Walking Through an Antibody Design Against HsdR

The target is the type I restriction enzyme HsdR N-terminal domain-containing protein from Ornithobacterium rhinotracheale: MLTPEEWVRQHVLQFLVRSLNYRPESIGTEIPVKINGLPQRADCIVYQKAQPFILCECKKPEVKITQKTMNQILRYNQEICAPWIYLTNGIQHIVAQWHDGEIQFQPFLPENSI

The starting antibody Fv, with heavy and light chains each numbered sequentially: VH: QVQLQQSGPELVKPGASVKISCKASGYTFTSNYMNWVKQRPGQGLEWIGRINPKSGRTNYSEKFKGKATLTADKSSSTAYMHLSSLTSVDSAVYFCARTGGDDDYDLGLLYWGQGTSVTVSS VL: DILLTQSPAILSVSPGERVSLSCRASQSVNFFLHWYQQRTNGSPRPLIKYADELESGIPSRFSGSGSGTDFTLNINSVESEDIADYFCQQSYNLPYTFGAGTKLELK

Every structure here is a computed model, and every stated effect on binding comes from a calculated interface score, not from an experiment.

1. Three substitutions come together: heavy R to K at position 57, heavy D to P at position 106 and light Y to F at position 92. In CDR-H2, R57 forms a salt bridge with target D100. In CDR-H3, D106 only grazes target Q67, while Y92 in CDR-L3 rests against target F105. The variant is predicted to bind more weakly, so the starting design remains the best design so far. Its modelled pose is too uncertain to read new contacts from, and the cause stays open, especially as lysine keeps arginine's positive charge.

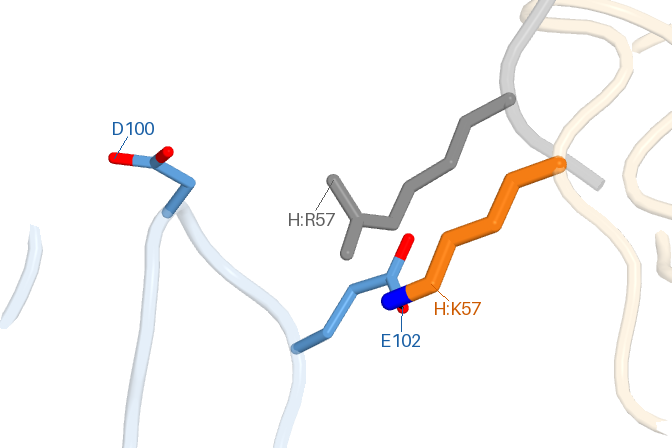
Heavy R to K at position 57, near target D100 and E102; the old side chain is gray, the new one orange and the target's residues blue. In every panel, a dashed line is a polar contact in that particular model; some don't hold up in repeat predictions, and the text doesn't count them.

2. This trial combines heavy Y to Q at position 105, light F to L at position 32 and light E to Y at position 53. The backbone of Y105 hydrogen-bonds to target Q67, and its ring lies against target L74 and W98. Light F32, in CDR-L1, covers target I94 and F105; E53, in CDR-L2, makes only slight contact with T66. Predicted binding is weaker, and none of the three is kept. The new pose is unreliable, but two aromatic rings are gone from places where they met the target, which may contribute.

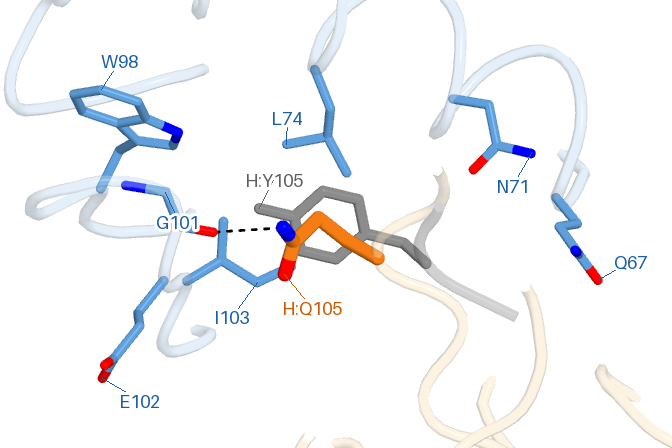
Heavy Y to Q at position 105, with target Q67, N71, L74, W98, G101, E102 and I103.

3. Two neighbors in CDR-L3 change: light Y to Q at position 92 and light N to Q at position 93. Y92 sits against target F105, which N93 touches only lightly. The pair is predicted to diminish binding, and the starting design stands. No dependable pose shows where the glutamines go; a plausible reason is that a polar side chain at 92 suits the aromatic F105 less well than tyrosine's ring.

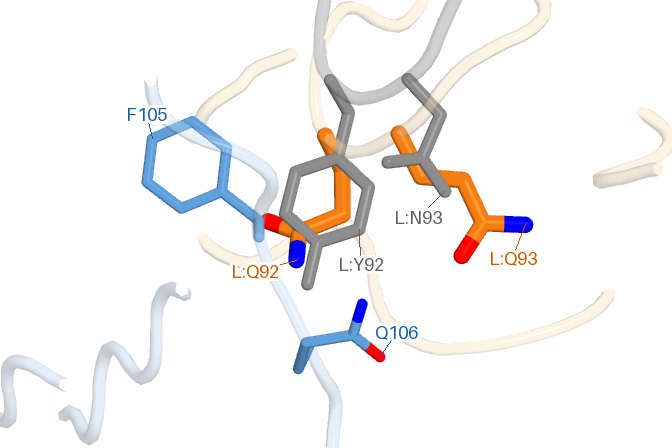
Light Y to Q at position 92 and light N to Q at position 93, with target F105 and Q106.

4. The substitutions are heavy S to Y at position 55, light F to Y at position 32 and light D to E at position 52. S55, in CDR-H2, has no lasting target contact. F32 lies on target I94 and F105, and D52, in CDR-L2, forms a salt bridge with target K64. The new design is expected to be a much stronger binder, and all three substitutions carry forward. Y32 now hydrogen-bonds to target Q67 and packs against it and F105, while E52 keeps the salt bridge. Light F31 also reaches Q67 and I94, though light Y50 loses its hydrogen bond to Q67. Tyrosine's added hydroxyl probably suits polar Q67, but the trial cannot divide the credit.

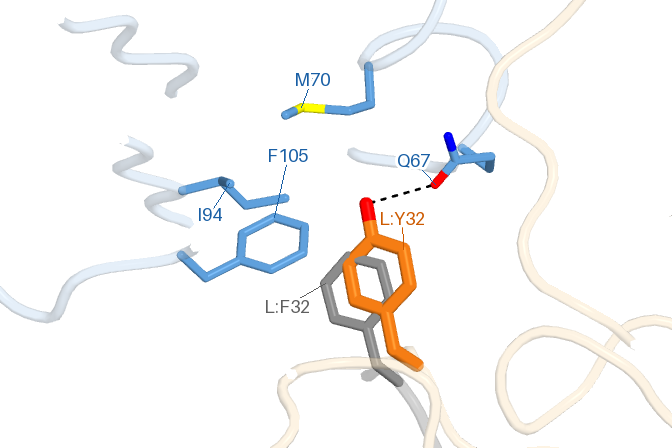
Light F to Y at position 32, with target Q67, M70, I94 and F105.

5. Next come heavy R to Y at position 57, light Y to F at position 50 and light Y to F at position 92. In the best design so far, R57 hydrogen-bonds to the backbone of target D100 and forms a salt bridge with E102. Y50 lies against target Q67, and Y92 against F105. The variant is predicted to bind far more weakly and is dropped. Both phenylalanines hold their packing, whereas Y57 merely brushes E102. Losing a positive charge beside acidic residues is the likeliest explanation, although the three changes are not separated.

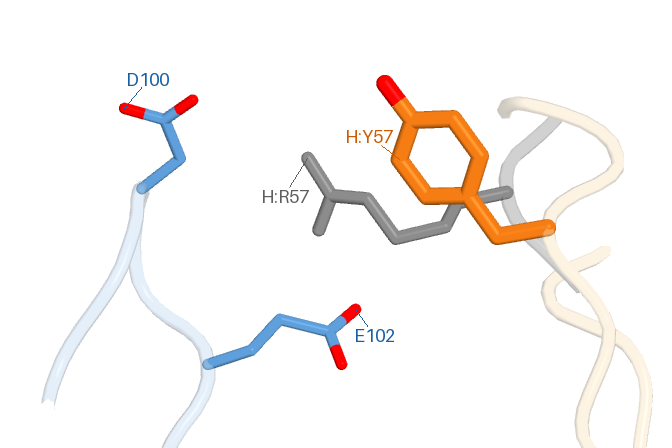
Heavy R to Y at position 57, with target D100 and E102.

6. Here heavy Y becomes P at position 105, light E becomes D at position 52 and light Y becomes W at position 92. Y105 contacts target L74 and G101 and hydrogen-bonds to Q78, while its backbone bonds to Q67. E52 pairs with target K64, and Y92 covers F105. Predicted binding is weaker, so the best design so far is unchanged. D52 retains the salt bridge, W92 retains F105, and P105 keeps its backbone bond and L74 but loses G101 and Q78. Proline's smaller, nonpolar side chain may account for part of the loss.

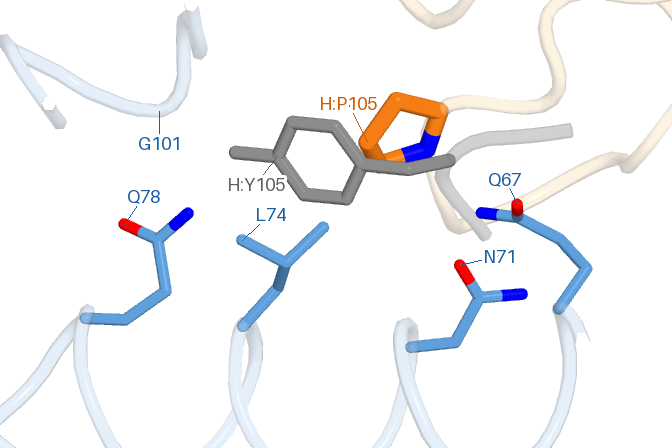
Heavy Y to P at position 105, with target Q67, N71, L74, Q78 and G101.

7. The pair is heavy L to F at position 107 and light N to Q at position 93. L107, in CDR-H3, has no stable contact with the target, and N93 just reaches F105. Predicted binding is essentially unchanged, and neither substitution is adopted. F107 now meets target I103 and F105, while Q93 loses its faint touch. The contacts do not explain why the added aromatic packing brings no predicted benefit.

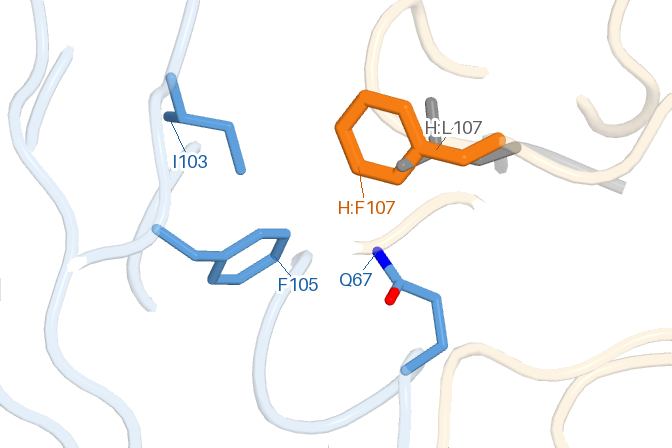
Heavy L to F at position 107, with target Q67, I103 and F105.

8. Three light-chain substitutions are tried: N to L at position 30, E to S at position 53 and N to I at position 93. All three old residues make marginal contacts: N30 with target H93 and I94, E53 with T66, and N93 with F105. The set is predicted to bind about as well as before, so it is not carried forward. L30 packs against I94, a sensible match between nonpolar side chains, but S53 and I93 make no steady contact. Elsewhere, heavy N52 gains a hydrogen bond to E102 and heavy L107 reaches F105, while heavy Y105 leaves G101.

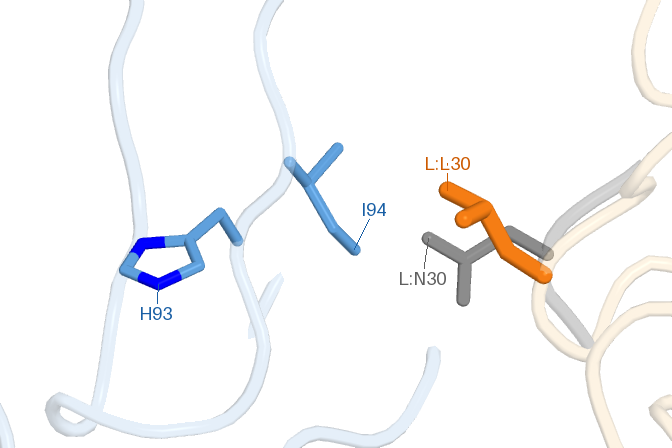
Light N to L at position 30, with target H93 and I94.

9. Light N to L at position 30 returns, now paired with light Y to F at position 32. N30 lightly touches target H93 and I94; Y32 hydrogen-bonds to Q67 and packs against Q67 and F105. The pair is expected to be a much weaker binder, and the best design so far stays. The pose is not trustworthy. Because L30 also appears in the previous, neutral trial, suspicion falls on the loss of the Y32 hydroxyl, though this is not proof.

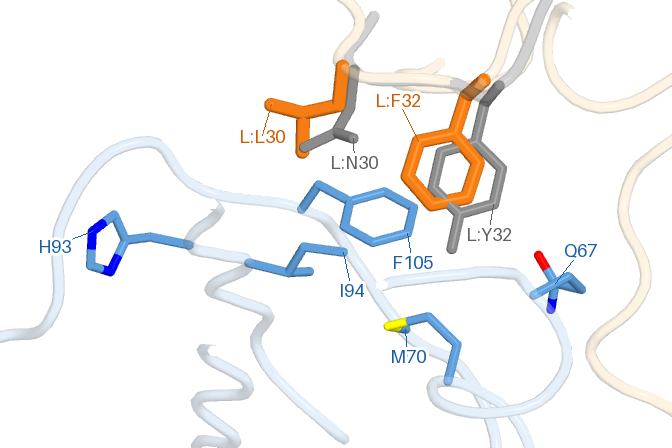
Light Y to F at position 32 and light N to L at position 30, with target Q67, M70, H93, I94 and F105.

10. The substitutions are heavy D to H at position 104, heavy Y to N at position 105 and light Y to M at position 32. D104 has no firm contact. Y105 touches target L74, G101 and Q78, with its backbone bonded to Q67; Y32 bonds to Q67 and covers F105. The variant is predicted to bind more weakly and is set aside. N105 keeps the backbone bond and L74, and M32 keeps only F105. New contacts from heavy N52 to E102 and heavy Y55 to D100 do not compensate. Methionine cannot replace tyrosine's hydrogen bond to Q67, a likely part of the cost.

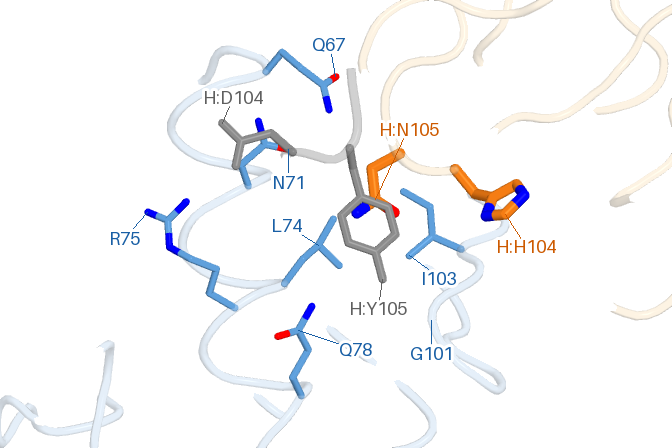
Heavy Y to N at position 105 and heavy D to H at position 104, with target Q67, N71, L74, R75, Q78, G101 and I103.

11. Heavy Y to K at position 33, heavy D to N at position 104 and light Y to Q at position 32 are combined. In CDR-H1, Y33 hydrogen-bonds to target E102; D104 has no firm contact, and Y32 engages Q67 and F105. Binding is predicted to be far weaker, and nothing is kept. K33 gains a salt bridge with E102, and Q32 still bonds to Q67 and touches F105, but no longer packs against Q67. The missing aromatic ring at light 32 may matter, since the hydrogen bond alone does not preserve predicted binding.

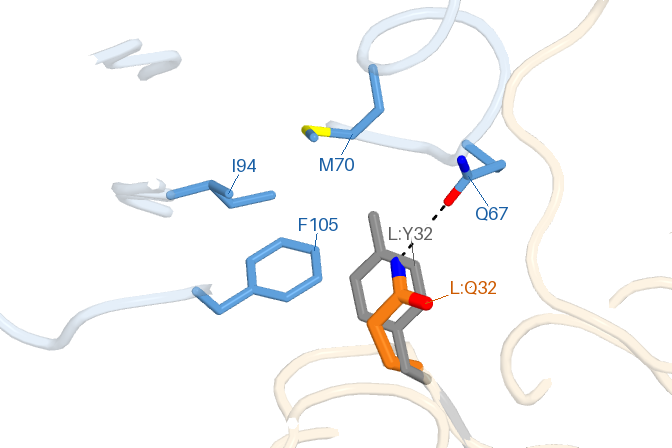
Light Y to Q at position 32, with target Q67, M70, I94 and F105.

12. Two CDR-L1 substitutions are made: light N to T at position 30 and light Y to D at position 32. N30 sits at the edge of target H93 and I94, while Y32 bonds to Q67 and lies on F105. The pair is predicted to diminish binding greatly, leaving the best design so far in place. No reliable contacts emerge, but a small charged side chain is probably a poor substitute for a ring beside F105.

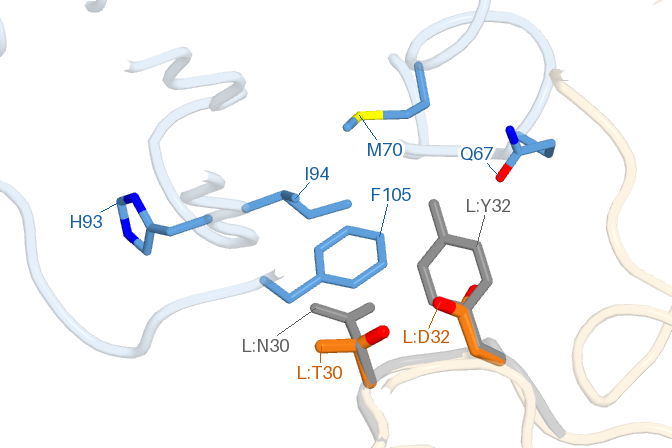
Light Y to D at position 32 and light N to T at position 30, laid onto the earlier design's pose, with target Q67, M70, H93, I94 and F105.

13. Light F to Y at position 31 is joined by light Y to A at position 92. F31, in CDR-L1, nestles among target I65, T66, Q67 and I94, and Y92 covers F105. Predicted binding is much weaker, so both are discarded. The pose is again unreliable; alanine's loss of the ring facing F105 is a reasonable suspect, but the effect of Y31 cannot be separated from it.

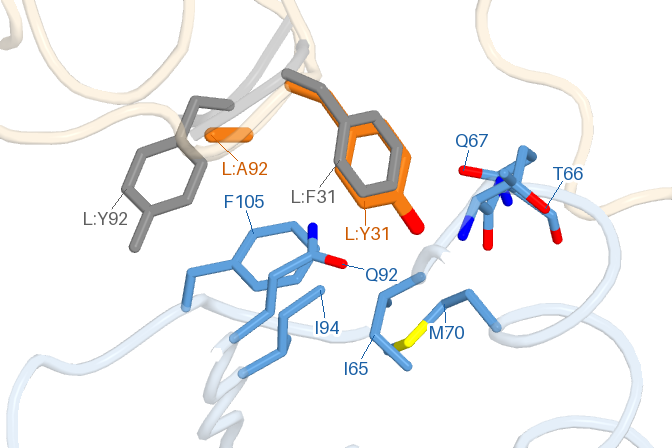
Light F to Y at position 31 and light Y to A at position 92, with target I65, T66, Q67, M70, Q92, I94 and F105.

14. Light F to Y at position 31 appears again, with heavy Y to H at position 33 and light N to S at position 30. F31 packs against target I65, T66, Q67 and I94, Y33 bonds to E102, and N30 has only slight contact with H93 and I94. The variant is predicted to bind far more weakly and is not kept. Yet Y31 preserves all the packing and adds hydrogen bonds to Q67 and to the backbone of T66 and Q67, while H33 still bonds to E102. The whole pose shifts and heavy Y105 loses G101, but the contacts do not explain so large a drop.

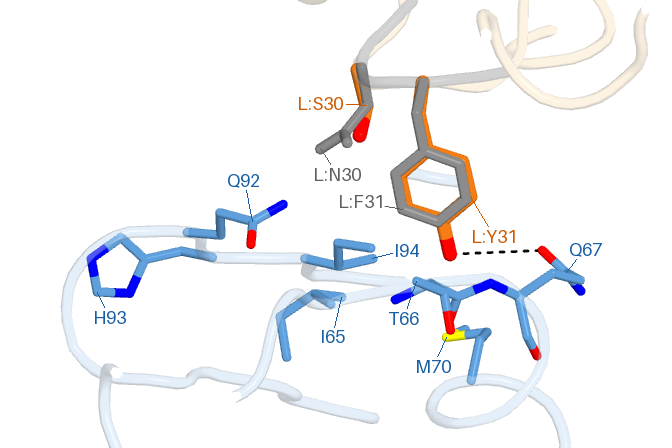
Light F to Y at position 31 and light N to S at position 30, with target I65, T66, Q67, M70, Q92, H93 and I94.

15. The substitutions are heavy Y to P at position 33 and light N to Y at position 93. Y33 hydrogen-bonds to target E102, and N93 barely reaches F105. Together they are predicted to boost binding, and both join the best design so far. P33 has no steady contact, but heavy N52 now bonds to E102 and heavy Y55 packs against D100. Y93 covers F105 and Q106; its larger aromatic surface is a plausible source of the gain, although P33 is not tested separately.

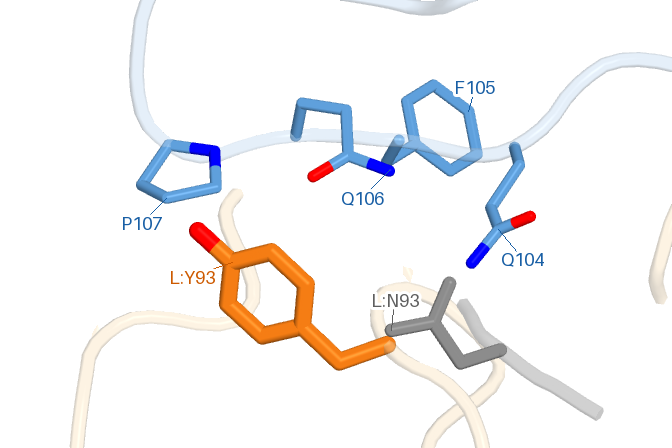
Light N to Y at position 93, with target Q104, F105, Q106 and P107.

16. This trial brings heavy R to K at position 57, light F to L at position 31 and light S to N at position 91. R57 forms salt bridges with target D100 and E102 and hydrogen-bonds to H99. F31 packs against I65, T66, Q67 and I94, while S91 only skims F105. The variant is expected to be a far weaker binder and is rejected. K57 keeps E102 but loses D100 and H99, L31 keeps only T66, and N91 changes little. Reduced packing by the smaller, non-aromatic leucine probably contributes, alongside the thinner contacts at 57.

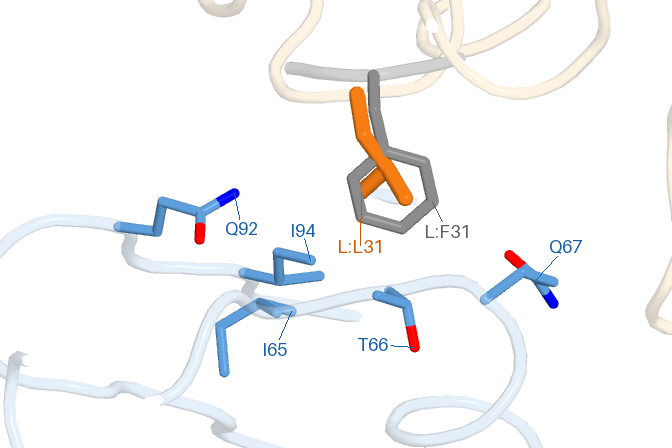
Light F to L at position 31, with target I65, T66, Q67, Q92 and I94.

The overall best is the design from trial 15, predicted to bind far more tightly than the start. It carries heavy Y33P and S55Y, and light F32Y, D52E and N93Y: VH: QVQLQQSGPELVKPGASVKISCKASGYTFTSNPMNWVKQRPGQGLEWIGRINPKYGRTNYSEKFKGKATLTADKSSSTAYMHLSSLTSVDSAVYFCARTGGDDDYDLGLLYWGQGTSVTVSS VL: DILLTQSPAILSVSPGERVSLSCRASQSVNFYLHWYQQRTNGSPRPLIKYAEELESGIPSRFSGSGSGTDFTLNINSVESEDIADYFCQQSYYLPYTFGAGTKLELK

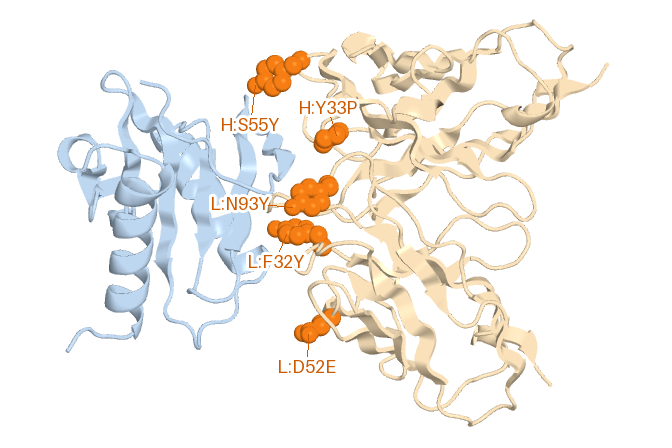
The whole final complex, with the target pale blue, the binder pale orange and the side chains that differ from the start shown as orange spheres.

What this target wants from a binder, as far as the predictions go, is an aromatic light-chain surface flanked by well-placed charges. Light 32 gives the clearest lesson: the predictions favor tyrosine, which both bonds to Q67 and packs against F105. Phenylalanine, methionine, glutamine and aspartate there all appear in weaker variants, always with other substitutions. Light 31 favors phenylalanine against I65, T66, Q67 and I94; tyrosine and leucine both accompany large losses. Light 92 favors tyrosine on F105, since every set replacing it does worse, even when phenylalanine or tryptophan keeps the packing. Tyrosine at light 93 extends that surface.

For charge, the predictions favor arginine at heavy 57, facing D100 and E102, and an acid at light 52, facing K64. Aspartate and glutamate both make the latter salt bridge, so a preference between them is unproven. Heavy 105 favors tyrosine; glutamine, proline and asparagine all occur in weaker sets. Proline at heavy 33 and tyrosine at heavy 55 belong to improved sets, but their separate value is unknown. Light 30 and heavy 107 look more tolerant, as leucine and phenylalanine respectively appear there in neutral sets. Above all, avoid stripping aromatic rings from the light-chain surface or positive charge from heavy 57, and do not assume that an extra contact means stronger predicted binding.